The target is the putative RNA polymerase II subunit B1 CTD phosphatase RPAP2 homolog from the melanogaster group of flies.

Target sequence: MTTEKGEQLRQQLIAAVVKKRAAIARAHEIVVRLLEPGIPEPEFLSLLCEIGPPNYSDIVDEREINKLCGYPLCSTVLENVPKQKYSISASKNKVYDITERKKFCSGYCFKASEYIKSQVPTSPLWLRDRETRPSFQLLPRNT

Starting binder: SVDEIIIEVVKLYLSGNIYEAMAVRRKLLSKEERRKHFPNMTSKKNIKKVLSKLAKKYGVKPLN

In silico complex, binder last:
């Protein structure tokens, strides 16, 4: 009995480690996939339940390195991106933190990216198979 | 050195540790160094091309 119970517990622990590693590896594959311009909306939305907010931030940062707008649905090339963290408006006597905004081609893409990132689940990746999938909403466009 | 960082990143990519390779590259290289040495890292095909060139340049052996 104890040997059989011991083996069952060992197999459960191994399965849990494998499941966790697989979920993390899957999230990393999605990060790489979302670096590519031109992803269709249905594909983008289908992948969000398999990543966490840190994974989403990595997508935005890696896209910026390659001079792509950080919003994964946008294919616009970033040009003349400011290197500074802050922007100063002498006329308004204000300092603006542009660290995140400069990663996007437009105010819309910045807002749209923040909107969808806020909907990305924060639960552990390897526990998501037991969760109800969120209905992700894209920020409406003004066209 | 920049060369030592590039070698480590290439080794991580070739061993299948893509996410760690991306993280090390982002943490230890400037944006300009990343763009110069790792251009167009936006698809599996382009990643393979860049890694082949760097592995040859720095004498990094592919893993089996």
């Amino acid at each position: 009995m104890t040997t059989e119970k011991g083996e069952q517990l060992r197999q459960q622990l191994i399965a849990a480690v494998v499941k966790k590693r697989a979920a993390i590896a899957r999230a990393h594959e999605i990060v790489v996939r979302l670096l590519e311009p031109g992803i269709p909306e249905p594909e983008f939305l289908s992948l969000l339940c398999e990543i966490g907010p840190p994974n989403y931030s990595d997508i935005v940062d890696e896209r910026e390195i390659n001079k792509l707008c950080g919003y994964p649905l946008c294919s616009t090339v970033l040009e003349n991106v400011p290197k500074q963290k802050y922007s100063i408006s002498a006329s308004k006597n204000k300092v603006y933190d542009i660290t995140e905004r400069k990663k996007f081609c437009s105010g819309y893409c910045f807002k749209a990216s923040e909107y969808i990132k806020s909907q990305v689940p924060t639960s552990p990746l390897w526990l998501r198979d037991r969760e109800t999938r969120p209905s992700f909403q894209l920020l409406p466009r003004n066209t | 050195s920049v060369d030592e960082i590039i070698i480590e990143v290439v080794k991580l990519y070739l061993s299948g540790n893509i996410y760690e390779a991306m993280a090390v590259r982002r943490k230890l290289l400037s944006k300009e160094e990343r763009r110069k040495h790792f251009p167009n890292m936006t698809s599996k095909k382009n990643i393979k091309k860049v890694l082949s060139k760097l592995a040859k340049k720095y004498g990094v052996k592919p893993l089996n």

All structures and binding outcomes here came from computation, and none was measured.

The first design made the replacement K31R in the binder's third helix. Lys31 had no contacts that could be trusted, because the starting binder could not be placed reliably on the target. Predicted affinity stayed about the same, and the starting binder remained the working design. Arg31 formed a salt bridge with the target's Glu64 but also lay near its Lys102, so attraction and repulsion may have cancelled.

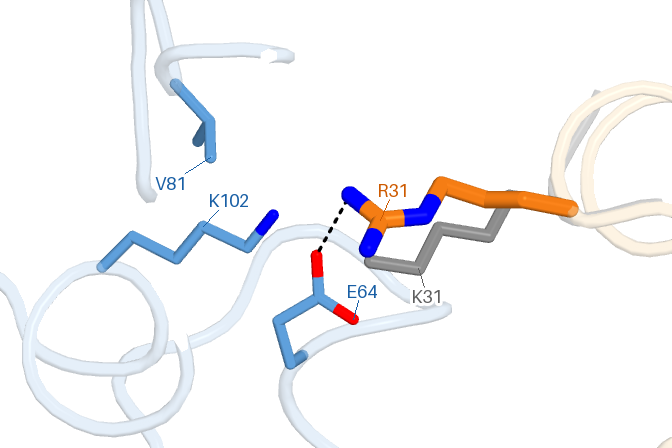
K31R beside target Glu64, Val81 and Lys102, with the old side chain gray, the new one orange and target residues blue. Dashes in these pictures mark polar contacts in a single prediction; the text counts only contacts that most of the models share.

Y19T exchanged an aromatic ring in the second helix for a small, branched side chain. Tyr19 likewise had no dependable partners. This design was predicted to bind more weakly and was dropped. Its position on the target was still uncertain, so no contact could explain the loss.

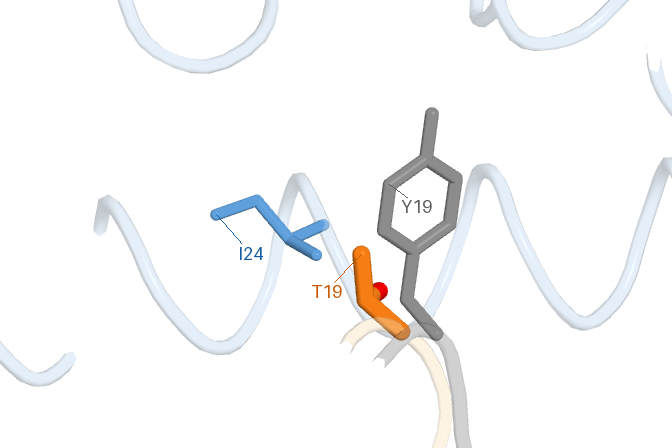
Y19T near target Ile24, with the old binder superimposed on the new pose.

K31E reversed the charge of Lys31, whose surroundings were still unsettled. Binding was predicted to be essentially unchanged, and lysine stayed. Glu31 only grazed the target's Lys67 and Lys83. With either charge tolerated, the position seemed to matter little at this stage.

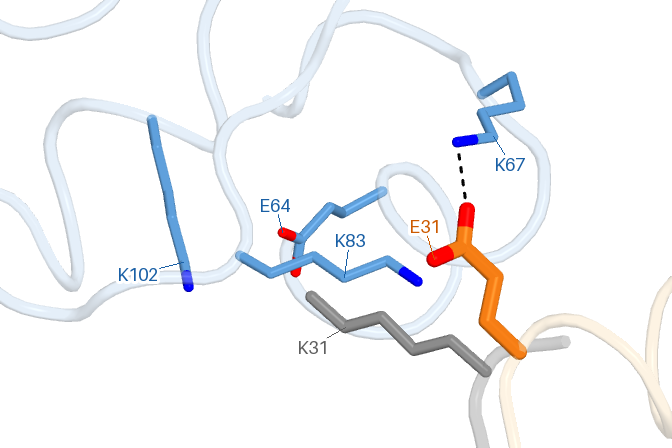
K31E with target Glu64, Lys67, Lys83 and Lys102.

A turn along the same helix, R35K swapped one positive side chain for another, at a site where Arg35 had no established contacts. The replacement was expected to reduce affinity and was not kept. No reliable placement emerged for this design either. Lysine offers fewer hydrogen-bond donors than arginine, but any role for that difference was conjecture.

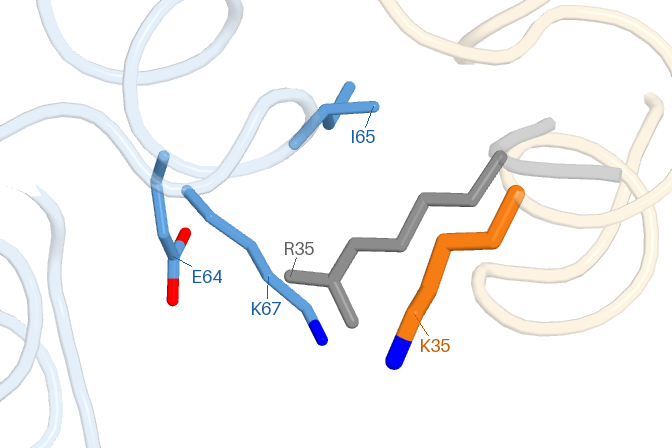
R35K with target Glu64, Ile65 and Lys67.

N40Y put an aromatic residue in the loop after the third helix, where Asn40 had no known partner. It was predicted to strengthen binding greatly, and this became the working design. The binder now took up a defined position, with the backbone of Tyr40 hydrogen-bonded to the target's Asn66. Since that contact did not use the ring, tyrosine may have helped by favoring a loop shape that suited the target.

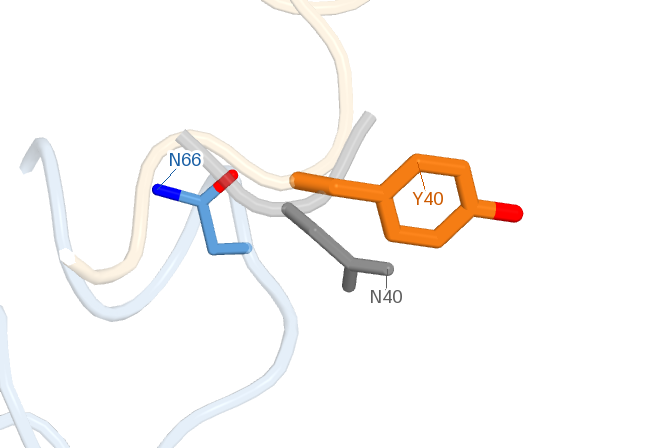
N40Y with target Asn66.

Next door, M41G removed the side chain of Met41, whose backbone was hydrogen-bonded to the target's Asn66. The design was predicted to bind far more weakly, so methionine stayed. The binder no longer docked convincingly. Glycine can make the same backbone bond, which suggested that the methionine side chain had helped hold the loop in place.

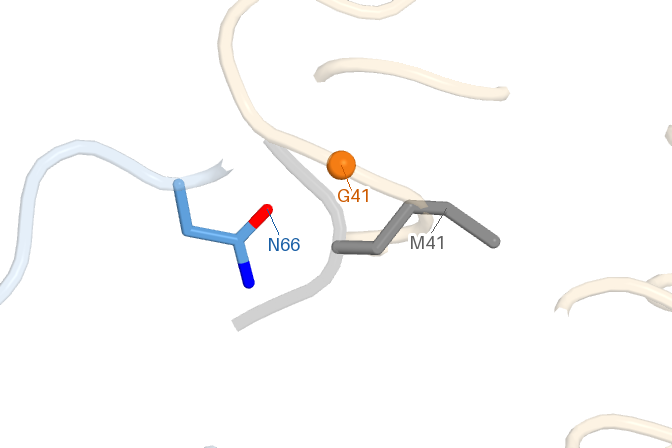
M41G with target Asn66.

R26E reversed a charge in the second helix. Arg26 had rested against the target's Val31, Asp58 and Glu62, forming a salt bridge with Asp58. A large reduction in affinity was expected, and the replacement was discarded. The binding arrangement became uncertain, plausibly because a negative side chain now faced an acidic patch where a positive one had fitted.

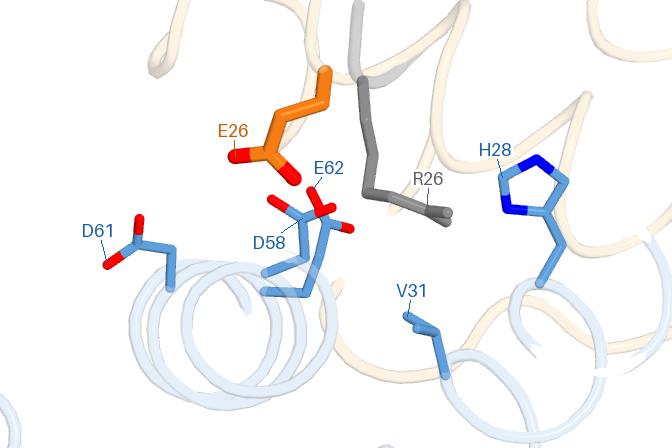
R26E superimposed on the earlier design's pose, with target His28, Val31, Asp58, Asp61 and Glu62.

Back in the loop, T42M lengthened the side chain of Thr42, which had nestled against the target's Asn66 and Leu68. This was predicted to weaken binding sharply and was set aside. The model could no longer settle on a placement. A long, flexible methionine may have fitted poorly where compact threonine had sat.

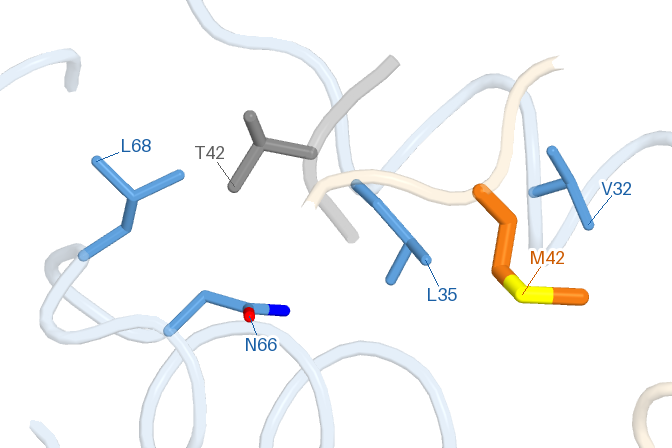
T42M superimposed on the earlier design's pose, with target Val32, Leu35, Asn66 and Leu68.

R26Y offered a neutral ring in place of Arg26, with its salt bridge to the target's Asp58 and its packing against Val31 and Glu62. The design was predicted to bind much more weakly, and arginine was retained. Again there was no trustworthy docking. That a neutral residue also fared badly suggested that the positive charge itself was valuable.

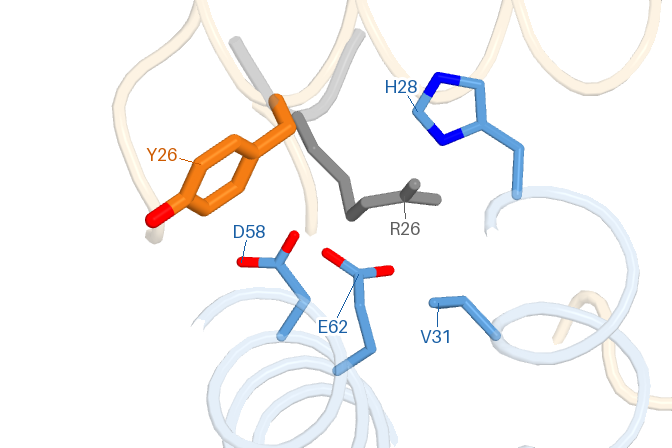
R26Y superimposed on the earlier design's pose, with target His28, Val31, Asp58 and Glu62.

In the third helix, R34L substituted a hydrophobic residue for Arg34, which had formed a salt bridge with the target's Glu62 and leaned on Ile65. The replacement was expected to enhance affinity, and it joined N40Y in the working design. Leu34 gave up the salt bridge but stayed against Ile65, a natural partner for its nonpolar side chain.

The second helix also shifted its contacts. The binder's Tyr19 left the target's Glu29 and Val32 to pack against Val31 and hydrogen-bond to Asp58, while the binder's Met22 moved from Val32 to Glu62. The gain may have come from this reseating as well as from the leucine itself.

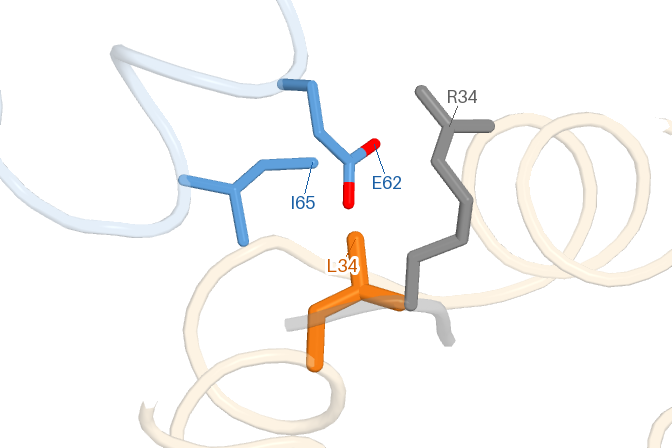
R34L with target Glu62 and Ile65.

T42G stripped the side chain from Thr42, which now lay against the target's Asn66. The design was predicted to bind more weakly and was not carried forward. Gly42 made only glancing contact with the target's Leu35, Glu36 and Asn66. Together with the methionine result, this suggested a need for a modest side chain that fills the space and steadies the loop.

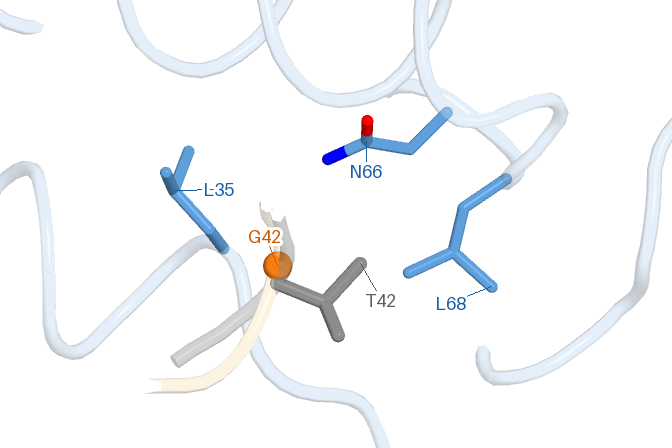
T42G with target Leu35, Asn66 and Leu68.

R25E flipped the charge of Arg25, a second-helix residue salt-bridged to the target's Glu62. It was predicted to weaken binding severely, so the working design kept arginine. Glu25 placed a negative charge close to Glu62, probably turning attraction into repulsion. The effects spread, as the binder's Arg26 lost its packing against Asp58 and its Lys31 lost its packing against Glu64.

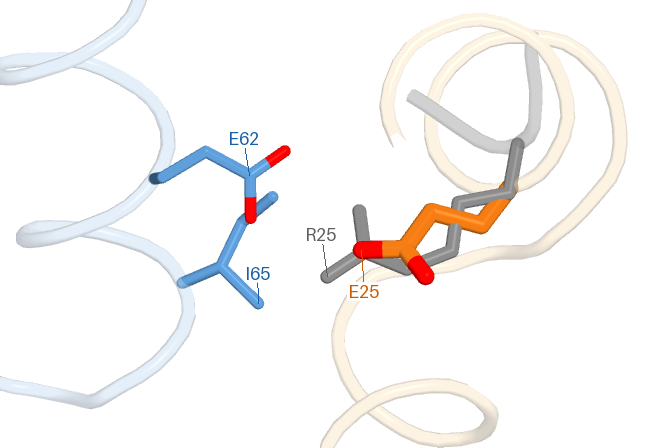
R25E with target Glu62 and Ile65.

Y19N shortened Tyr19, which by then lay across the target's His28, Val31 and Asp58 and hydrogen-bonded to Asp58. Affinity was expected to fall, and the replacement was rejected. Asn19 touched and hydrogen-bonded to His28, but no longer reached Val31 or Asp58. Like threonine earlier, it probably lacked the reach and broad surface of the ring.

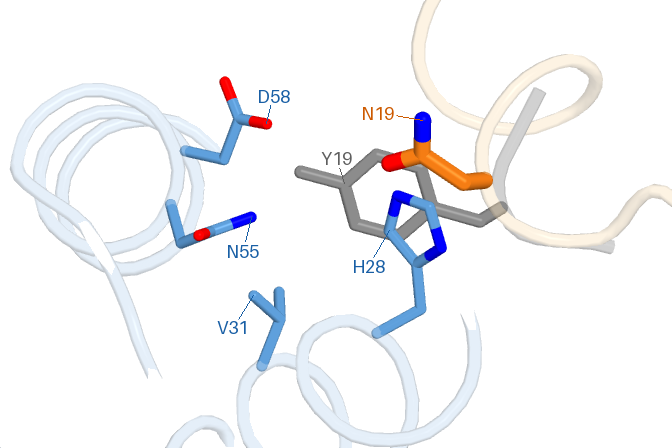
Y19N with target His28, Val31, Asn55 and Asp58.

M41P introduced a rigid residue at Met41, whose backbone still bonded to the target's Asn66. This design was predicted to bind far more weakly and was abandoned. Pro41 had no lasting contact with the target, and the neighboring Thr42 lost its packing against Asn66. Proline restricts the backbone and lacks an amide hydrogen, either of which could have disturbed the loop.

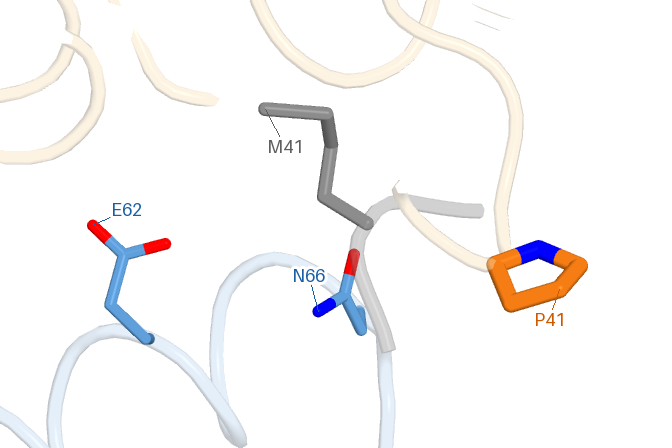
M41P with target Glu62 and Asn66.

R26Y was then tried in the binder carrying Leu34. Here Arg26 had packed against the target's Asp58 and Ile65 and formed salt bridges with Asp58 and Glu62. The replacement was expected to reduce affinity greatly and was again left out. Tyr26 lay against Asp58, Asp61 and Ile65 and hydrogen-bonded to Asp61, but this apparently could not make up for the salt bridges.

Elsewhere, the binder's Tyr19 slid back to the target's Glu29 and Val32, losing Val31 and its bond to Asp58. The binder's Met22 left Glu62, and its Lys31 picked up Ile65. Much of the rearrangement that came with R34L was thus undone.

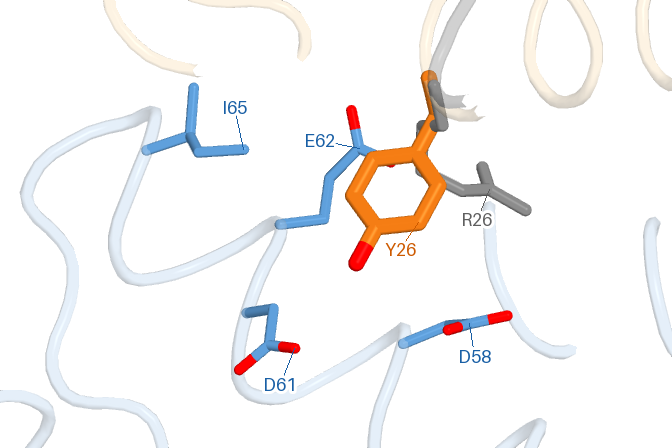
R26Y with target Asp58, Asp61, Glu62 and Ile65, with the old binder superimposed on the new pose.

M41E placed an acidic side chain at Met41, the loop residue bonded through its backbone to the target's Asn66. Binding was predicted to weaken a great deal, and the working design was unchanged. Glu41 held no persistent target contact, and the binder's Ser43 came away from Glu36, although its Met22 gained contact with Leu35. Glycine, proline and glutamate had all lost ground here, consistent with methionine's long nonpolar side chain supporting the loop's shape.

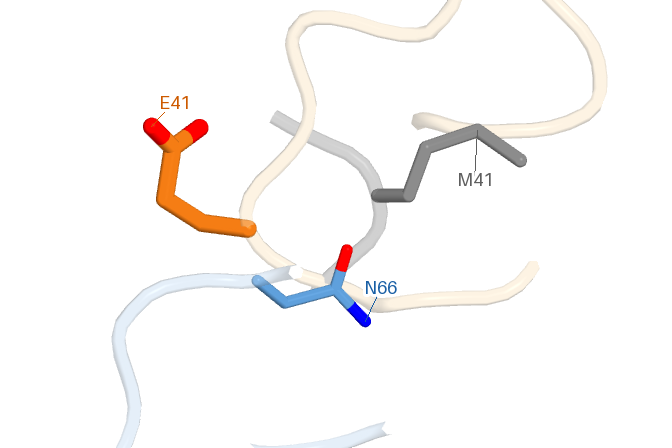
M41E with target Asn66, with the old binder superimposed on the new pose.

I18L exchanged Ile18, a second-helix residue with no sustained target contact, for its isomer. The design was predicted to bind more tightly and became the working design. Leu18 made no sustained contact either, so the contacts did not explain the gain. Leucine's greater preference for helices was one possible reason.

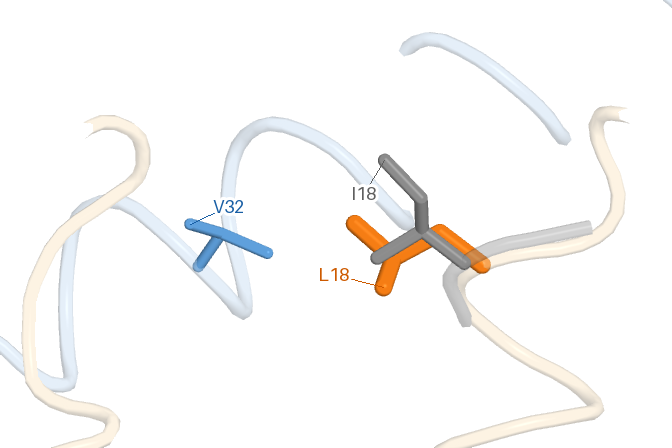
I18L with target Val32.

The best design overall combined I18L, R34L and N40Y. It was predicted to bind far more tightly than the starting binder, with a confidently modelled interface.

Final binder: SVDEIIIEVVKLYLSGNLYEAMAVRRKLLSKEELRKHFPYMTSKKNIKKVLSKLAKKYGVKPLN

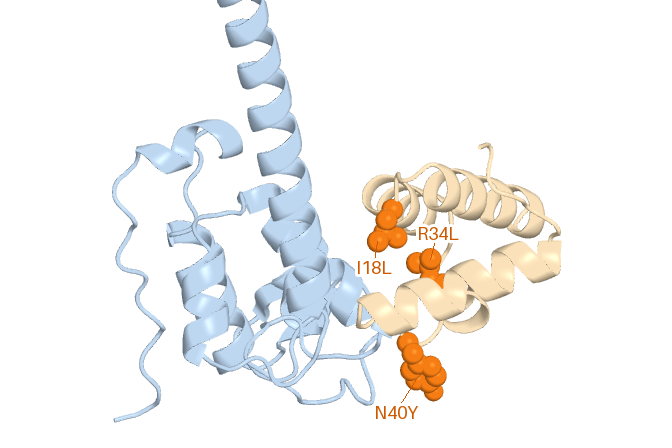
The whole final complex, with the target pale blue, the binder pale orange and side chains that differ from the start as orange spheres.

For this target, the predictions favored positive charge facing Asp58 and Glu62, supplied by the binder's Arg25 and Arg26. Beside them, they favored a large aromatic residue at binder position 19, reaching His28, Val31 and Asp58, and a hydrophobic leucine at 34 against Ile65. The binder's Arg35, preferred over lysine in an early design, hydrogen-bonded to the backbone of Glu64 and Ile65. Its Lys31 paired with Glu64, Met22 lay against Glu62 and Ile47 against Val32, though none of these was shown to be essential.

In the binder's loop, the predictions favored methionine at 41, bonding through its backbone to Asn66, and compact threonine at 42, touching Asn66 and sharing a backbone hydrogen bond with Glu36, which Ser43 also contacted. Tyr40 and Leu18 were favored despite having no steady target contact in the final complex. The changes to avoid were acidic residues at 25 or 26, a neutral ring at 26, small residues at 19, glycine, proline or glutamate at 41, and glycine or methionine at 42.